The target is the endolytic peptidoglycan transglycosylase RlpA from Alphaproteobacteria.

Target sequence: MNFKIRMAMLAVATTGLFSITAMEAQAARCGGASWYALTSRTASGERMNPAGLTAAHKTLPLGTKVKVTNQRNGKSLVVRINDRGPFIKGRVLDLSKGAAQRLGFVGAGHTNVCFTPL

Starting antibody Fv, numbered sequentially along each chain: VH: QVQLVQSGAEVKKPGSSVKVSCKASGYSFTSSEFSWVRQAPGQGLEYLGYIYADTGFTNYNDKFKGRVTITADKSTSTAYMELSSLRSEDTAVYYCARDSVNYDHEKEQVWGQGTMVTVSS VL: DVVMTQSPLSLPVTLGQPASISCRSSQSLLYNPGENMLYWFQQRPGQSPRRLIYKASKRASGVPDRFSGSGSGTDFTLKISRVEAEDVGVYYCMQGVKPPYTFGQGTKLEIK

Predicted starting complex, target first:
Amino acid sequence: MNFKIRMAMLAVATTGLFSITAMEAQAARCGGASWYALTSRTASGERMNPAGLTAAHKTLPLGTKVKVTNQRNGKSLVVRINDRGPFIKGRVLDLSKGAAQRLGFVGAGHTNVCFTPL
Amino acid sequence: QVQLVQSGAEVKKPGSSVKVSCKASGYSFTSSEFSWVRQAPGQGLEYLGYIYADTGFTNYNDKFKGRVTITADKSTSTAYMELSSLRSEDTAVYYCARDSVNYDHEKEQVWGQGTMVTVSS
Amino acid sequence: DVVMTQSPLSLPVTLGQPASISCRSSQSLLYNPGENMLYWFQQRPGQSPRRLIYKASKRASGVPDRFSGSGSGTDFTLKISRVEAEDVGVYYCMQGVKPPYTFGQGTKLEIK
């Protein structure tokens, strides 16, 4: 009885610690997102394709895939970071038009999102 | 109620450094961009740079040639601006301002009360 | 850097009359989706600046509806429909499209 209780509490504590650490490493980042339709070259060197599934972020490595969730409607999409920015005030992510279409906010122009690197 | 309270006035000698604090209360610190703006006596506003509190990303006005460092401390909800190698033309009031990155709060901006920094020999 | 040019720099106004301030940028402030990253600030004597208008035409929290902004691209206007005594101060435009963000020179509004 005592050994089983001790082992169960130790496992819960270990699992809890691992879960806390994993949650911090996987914590979603949230904030205002807009969409971007320019066809100039991106920071990765590729030409911006408005129909593609891409995004700009200030610091995530170029090529990083992120799961983006539109907080207004619950829709999610995986996009690839291929550019830097947004550098306009108060935005955390800029999406291609194609990504914004799939996330359902083209007409609104912007929304709150949460996103997690994959 | 959202407030930004800055550290007190400072008198500095040329060649020294100053570090101004900006303590935030009443909202999520990590949902914030903190800007630093200065105003020399009788002059207009000049933008120094900003920090996005969530990631620590900064962008600086290159006119200061790397003399400006902007930081944020999540544990104390405080943003800082340090200006090094002070000159007499750095005499100004230094302001912090906060913007939300949350679209639902984008019409809300708050300014600190300003910090007078006087550089004289 | 994006250069912001205001006119007039001094604006004496009769109490109760309208006032208009112009701001021109050296490059387009239009972003996507059709947002102009142009801001207007008021600084009353002895006070910190406060934001009046964001995104060229939207009023910030607590700003009376006698303040309005208009314009797109490179040419913008702040209007005060009926100037009150409390409106005395310096007004600045600022661009938020390209760092470093830059201010206009300021327009000093005075009651004559």

All structures and binding effects described here are computed, not measured.

## Heavy-chain position 102

Q: Heavy-chain N102 in CDR-H3 hydrogen-bonds to target N112. What does N102D do?

A: Predicted binding is about the same, so the parent sequence stays. The similarly sized aspartate keeps the hydrogen bond, although heavy-chain D54 loses its salt bridge to target R29.

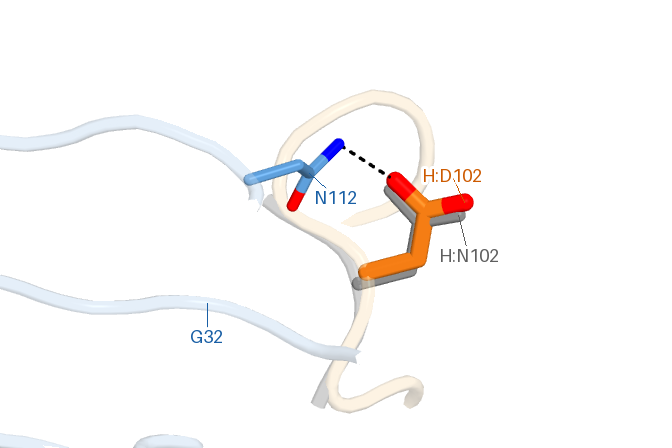
Heavy-chain N102D, with the old side chain gray, the new one orange, and target G32 and N112 blue. Here and below, any dashes link polar atoms that lie close in one sampled model; a bond that most other predictions lack is treated as absent in the text.

## Heavy-chain position 54

Q: Heavy-chain D54 in CDR-H2 forms that salt bridge with target R29. Does lengthening it with D54E matter?

A: Little change is predicted, and D54 stays. Glutamate rests against R29 without the bridge, which suggests that this charge pair is dispensable.

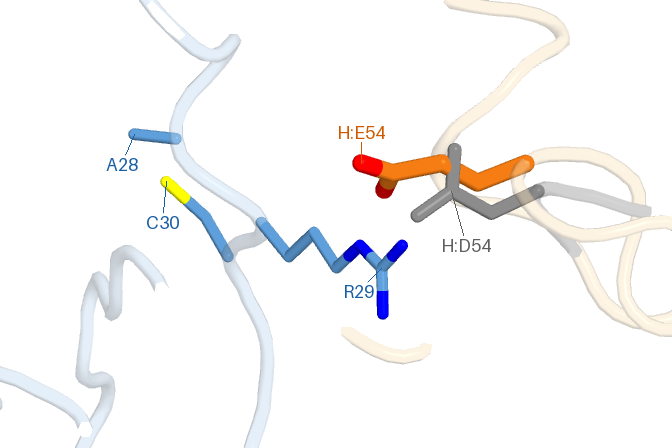
Heavy-chain D54E beside target A28, R29 and C30.

## Light-chain position 37

Q: Light-chain M37 in CDR-L1 lies against target I88. How does the more polar M37Q fare?

A: The substitution is expected to be neutral and is not kept. Glutamine still contacts I88, perhaps because its reach resembles methionine's.

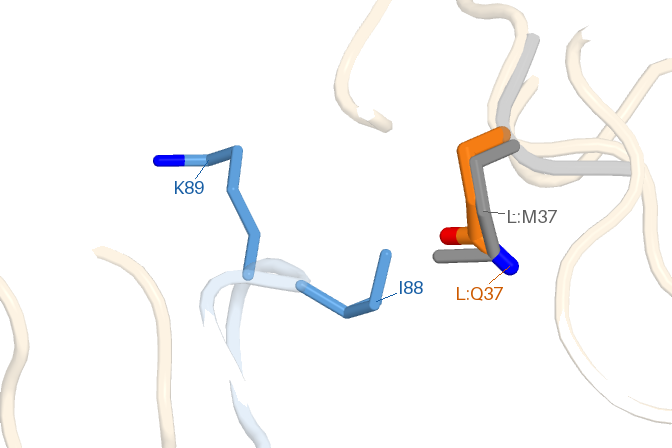
Light-chain M37Q with target I88 and K89.

## Heavy-chain position 33

Q: Heavy-chain E33 in CDR-H1 hydrogen-bonds to the backbone of target G90. What follows from E33D?

A: Predicted binding is weaker, so E33 remains. The candidate yields no reliable bound structure. Aspartate keeps the charge but is one carbon shorter, so it may fail to reach the target loop.

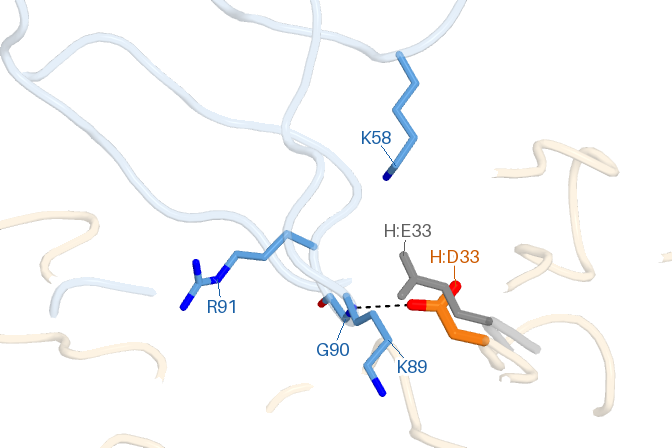
Heavy-chain E33D near target K58, K89, G90 and R91.

## Heavy-chain position 100

Q: Heavy-chain S100 in CDR-H3 only grazes target G90. What does the bulkier S100F do?

A: Predicted binding hardly moves, and serine stays. The ring finds no lasting contact with the target, so its extra surface probably goes unused.

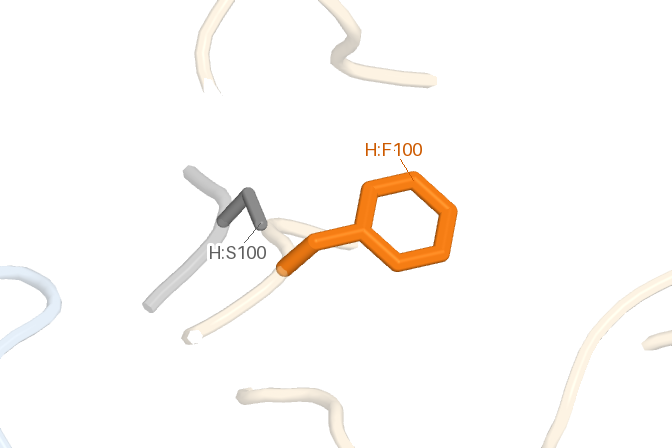
Heavy-chain S100F, with no target residue near enough to draw.

## Heavy-chain position 52

Q: Heavy-chain Y52 in CDR-H2 sits against target V92. What happens when Y52F removes its hydroxyl?

A: This is a predicted gain, and the candidate becomes the parent sequence. F52 contacts target K58 and G90 as well as V92. Target K89 also gains a salt bridge with heavy-chain E33 and contact with light-chain M37. Without a hydroxyl to accommodate, the ring may settle more closely against the target loops.

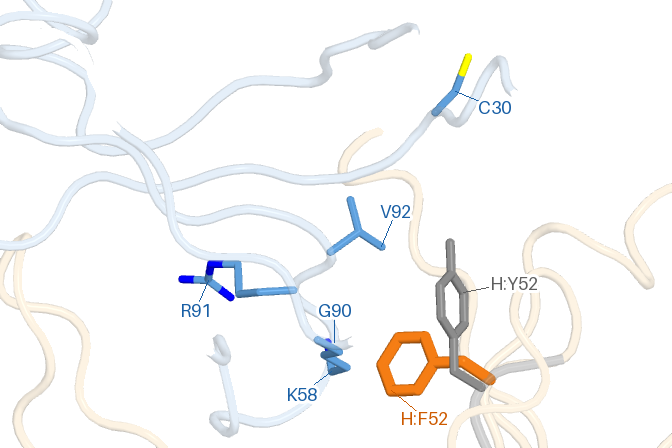
Heavy-chain Y52F among target K58, G90 and V92.

## Heavy-chain 103 and light-chain 39

Q: Heavy-chain Y103 in CDR-H3 contacts target G32, R91, H110 and T111, hydrogen-bonding to R91 and, through its own backbone, to N112. Light-chain Y39 in CDR-L1 leans on target K89. What comes of heavy-chain Y103Q + light-chain Y39Q?

A: A large predicted loss follows, and neither is kept. Q103 retains many contacts and hydrogen-bonds to H110, but Q39 scarcely reaches K89, which also loses light-chain M37. Poorer packing around the lysine may be responsible, though the two effects cannot be separated.

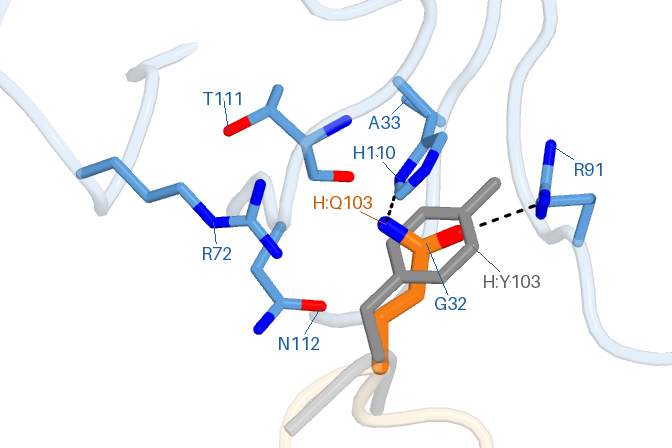
Heavy-chain Y103Q with target G32, R91, H110 and N112.

## Heavy-chain positions 102 and 103

Q: Heavy-chain N102 hydrogen-bonds to target N112, while heavy-chain Y103 lies against target G32, R91, H110 and T111. How does N102L + Y103H compare?

A: Predicted binding is much weaker, and the parent sequence stands. H103 hydrogen-bonds to target H110, but the nonpolar L102 makes only glancing contacts. Heavy-chain E33, S35 and D54 also lose bonds to target G90, K89 and R29, respectively. The fit may be broadly disturbed, and neither substitution can be blamed alone.

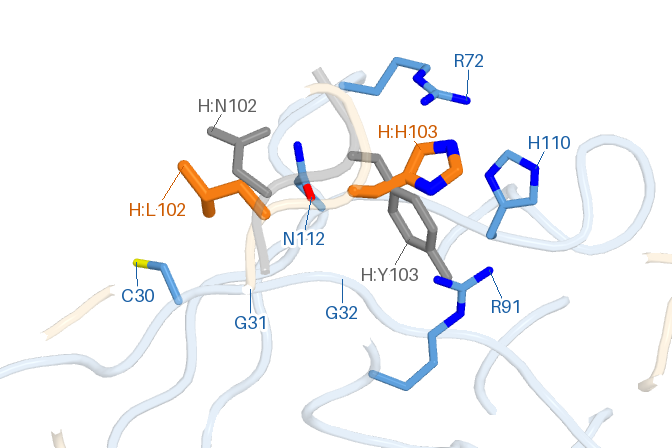
Heavy-chain N102L + Y103H near target C30, G31, G32, H110 and N112.

## Heavy-chain position 99

Q: Heavy-chain D99 in CDR-H3 forms a salt bridge with target K89. What is the effect of D99L?

A: It is expected to hurt greatly, so D99 stays. No dependable structure emerges, but leucine cannot pair with a charge and would probably leave the enclosed lysine short of a partner.

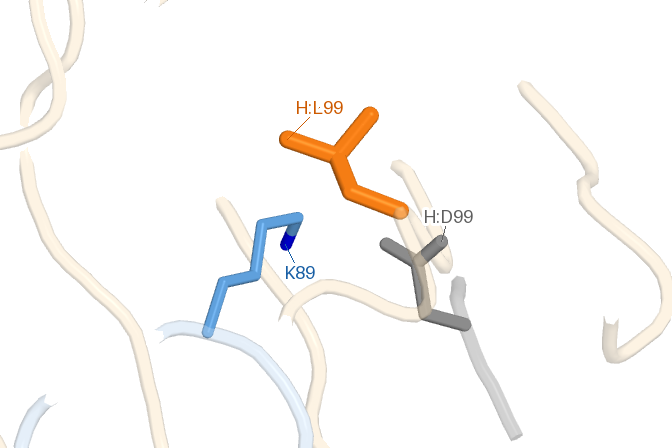
Heavy-chain D99L laid onto the parent sequence's pose, beside target K89.

## Heavy-chain position 57

Q: Heavy-chain F57 in CDR-H2 touches target K58, T59 and F87. What does adding a hydroxyl with F57Y do?

A: Predicted binding is stronger, and Y57 joins F52 in the parent sequence. Tyrosine keeps K58 and T59, loses F87 and shows no new hydrogen bond, so the contacts do not explain the gain.

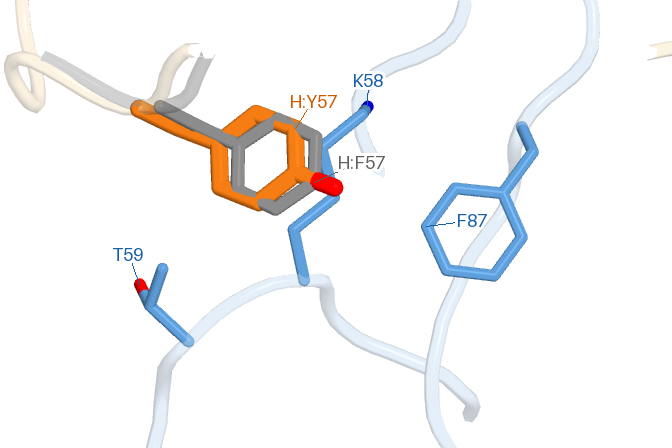
Heavy-chain F57Y with target K58, T59 and F87.

## Light-chain position 33

Q: Light-chain P33 in CDR-L1 rests on target W35 and G109. How does the flexible P33G behave?

A: No clear change is predicted, and proline is retained. Glycine makes no persistent target contact, suggesting that the proline's packing contributes little.

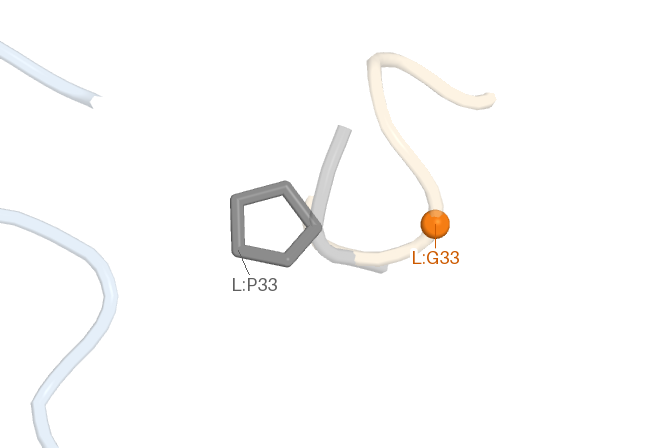
Light-chain P33G, with the old binder laid onto the new pose and no target residue near enough to draw.

## Light-chain position 31

Q: Light-chain Y31 in CDR-L1 contacts target I88 and D94, hydrogen-bonding to the latter. What about Y31K?

A: Predicted binding holds level, and Y31 stays. Lysine touches I88 but forms no salt bridge with D94. Changes elsewhere may compensate, as light-chain K55 no longer sits near the like charge of target R91.

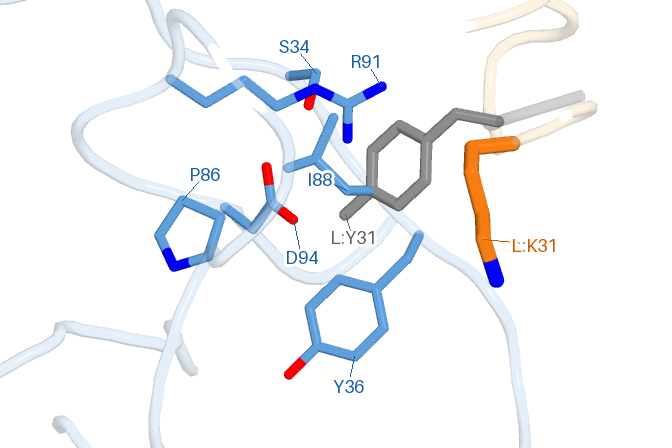
Light-chain Y31K near target Y36, I88, R91 and D94.

## Heavy-chain positions 57 and 103

Q: Heavy-chain Y57 touches target K58 and T59. Heavy-chain Y103 now lies against target R91 and H110, hydrogen-bonding to H110 and, through its backbone, to N112. Where does Y57F + Y103V lead?

A: It brings a large predicted gain and becomes the parent sequence. F57 regains target F87, while V103 nestles against H110 and N112 and keeps the backbone bond. Light-chain Y31 gains contact with target Y36, and light-chain N32 with target S34 and W35.

Since Y57F undoes an earlier substitution, this candidate differs from the Y52F candidate only by Y103V, which points to valine as the source of the gain. Its compact shape may let CDR-L1 seat more closely.

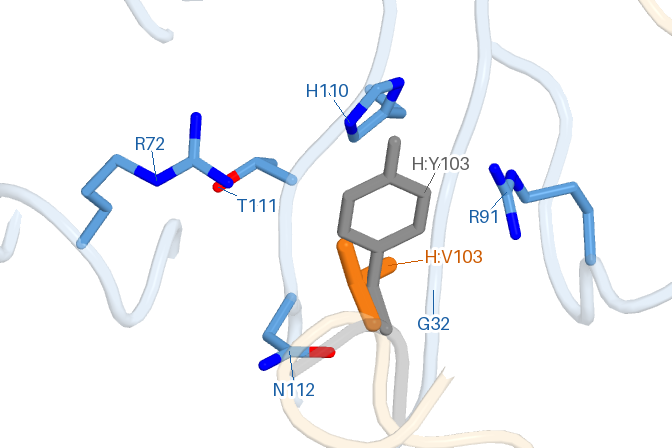
Heavy-chain Y103V with target R91, H110 and N112.

## Light-chain position 32

Q: Light-chain N32 in CDR-L1 hydrogen-bonds to target S34 and the backbones of target W35 and G109. What does N32W offer?

A: The result is a predicted loss, so N32 stays. Tryptophan contacts target W35, Y36 and A37 but makes none of those bonds, and light-chain G34 and E35 lose hydrogen bonds too. Packing apparently cannot replace this polar network.

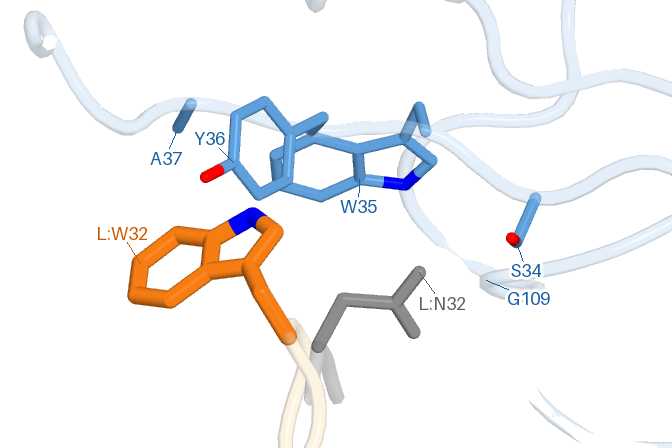
Light-chain N32W beside target S34, W35, Y36, A37 and G109.

## Light-chain position 32 again

Q: With light-chain N32 bonded to target S34, W35 and G109, how does the small, polar N32T do?

A: It is expected to hurt and is set aside. Threonine only brushes W35 and G109. Taken with tryptophan, this suggests that the site depends on the reach and bonding geometry of asparagine's amide.

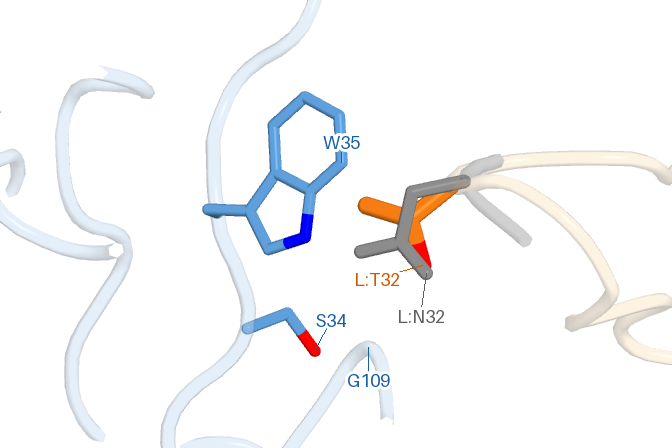
Light-chain N32T with target S34, W35 and G109.

## Heavy-chain position 33 again

Q: Heavy-chain E33 now forms a salt bridge with target K89 besides bonding to the backbone of target G90. What does E33V do?

A: Predicted binding is far weaker, and E33 is kept. Valine touches K89 but makes neither polar interaction, and new contacts from heavy-chain Y50 do not make up the difference. Together with E33D, this implies that both charge and length matter.

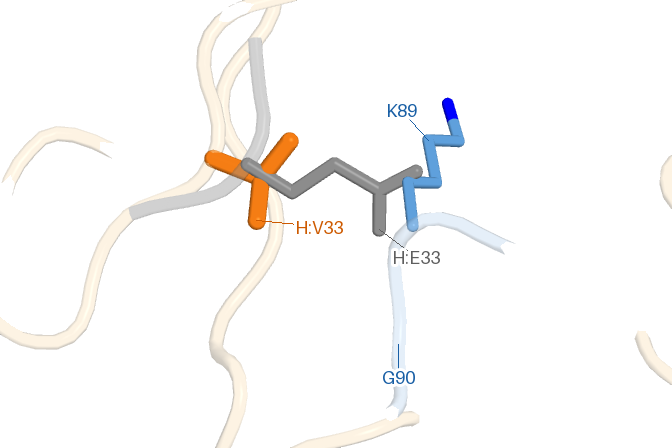
Heavy-chain E33V beside target K89 and G90.

## What the predictions favor

The best design carries heavy-chain Y52F + Y103V, and its predicted binding is much stronger than the starting antibody's.

Final sequences: VH: QVQLVQSGAEVKKPGSSVKVSCKASGYSFTSSEFSWVRQAPGQGLEYLGYIFADTGFTNYNDKFKGRVTITADKSTSTAYMELSSLRSEDTAVYYCARDSVNVDHEKEQVWGQGTMVTVSS VL: DVVMTQSPLSLPVTLGQPASISCRSSQSLLYNPGENMLYWFQQRPGQSPRRLIYKASKRASGVPDRFSGSGSGTDFTLKISRVEAEDVGVYYCMQGVKPPYTFGQGTKLEIK

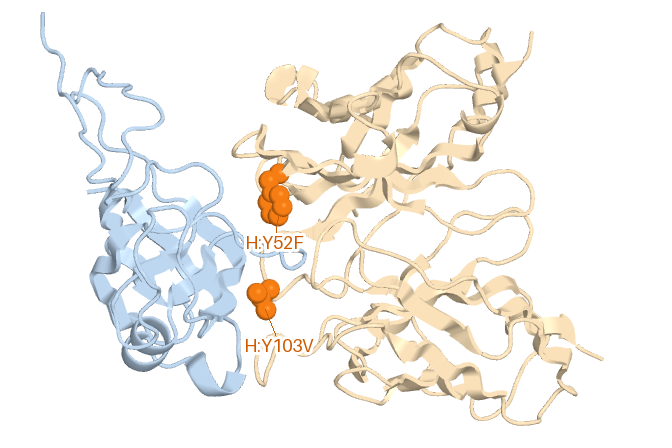
The final complex, with the target pale blue, the binder pale orange, and heavy-chain Y52F + Y103V as orange spheres.

The predictions favor a binder that surrounds the target loop from F87 to V92, especially K89. Heavy-chain E33 and D99 supply negative charges, with glutamate's length preferred at 33, while light-chain Y39, M94 and Y101 pack around the lysine. Phenylalanine is preferred to tyrosine at heavy-chain 52. Either ring serves at heavy-chain 57, where tyrosine is favored alongside heavy-chain Y103 but untested with V103.

Near target H110 and N112, the predictions favor compact valine at heavy-chain 103, next to a hydrogen-bonding asparagine or aspartate at 102. Near target S34, W35 and G109, they favor asparagine at light-chain 32.

They argue against shortening heavy-chain E33, making either acidic partner of K89 hydrophobic, or trading light-chain N32's bonds for bulk or a shorter reach. Heavy-chain Y103Q + light-chain Y39Q and heavy-chain N102L + Y103H are disfavored as pairs. The substitutions tried at heavy-chain 54 and 100 and light-chain 31, 33 and 37 make little predicted difference.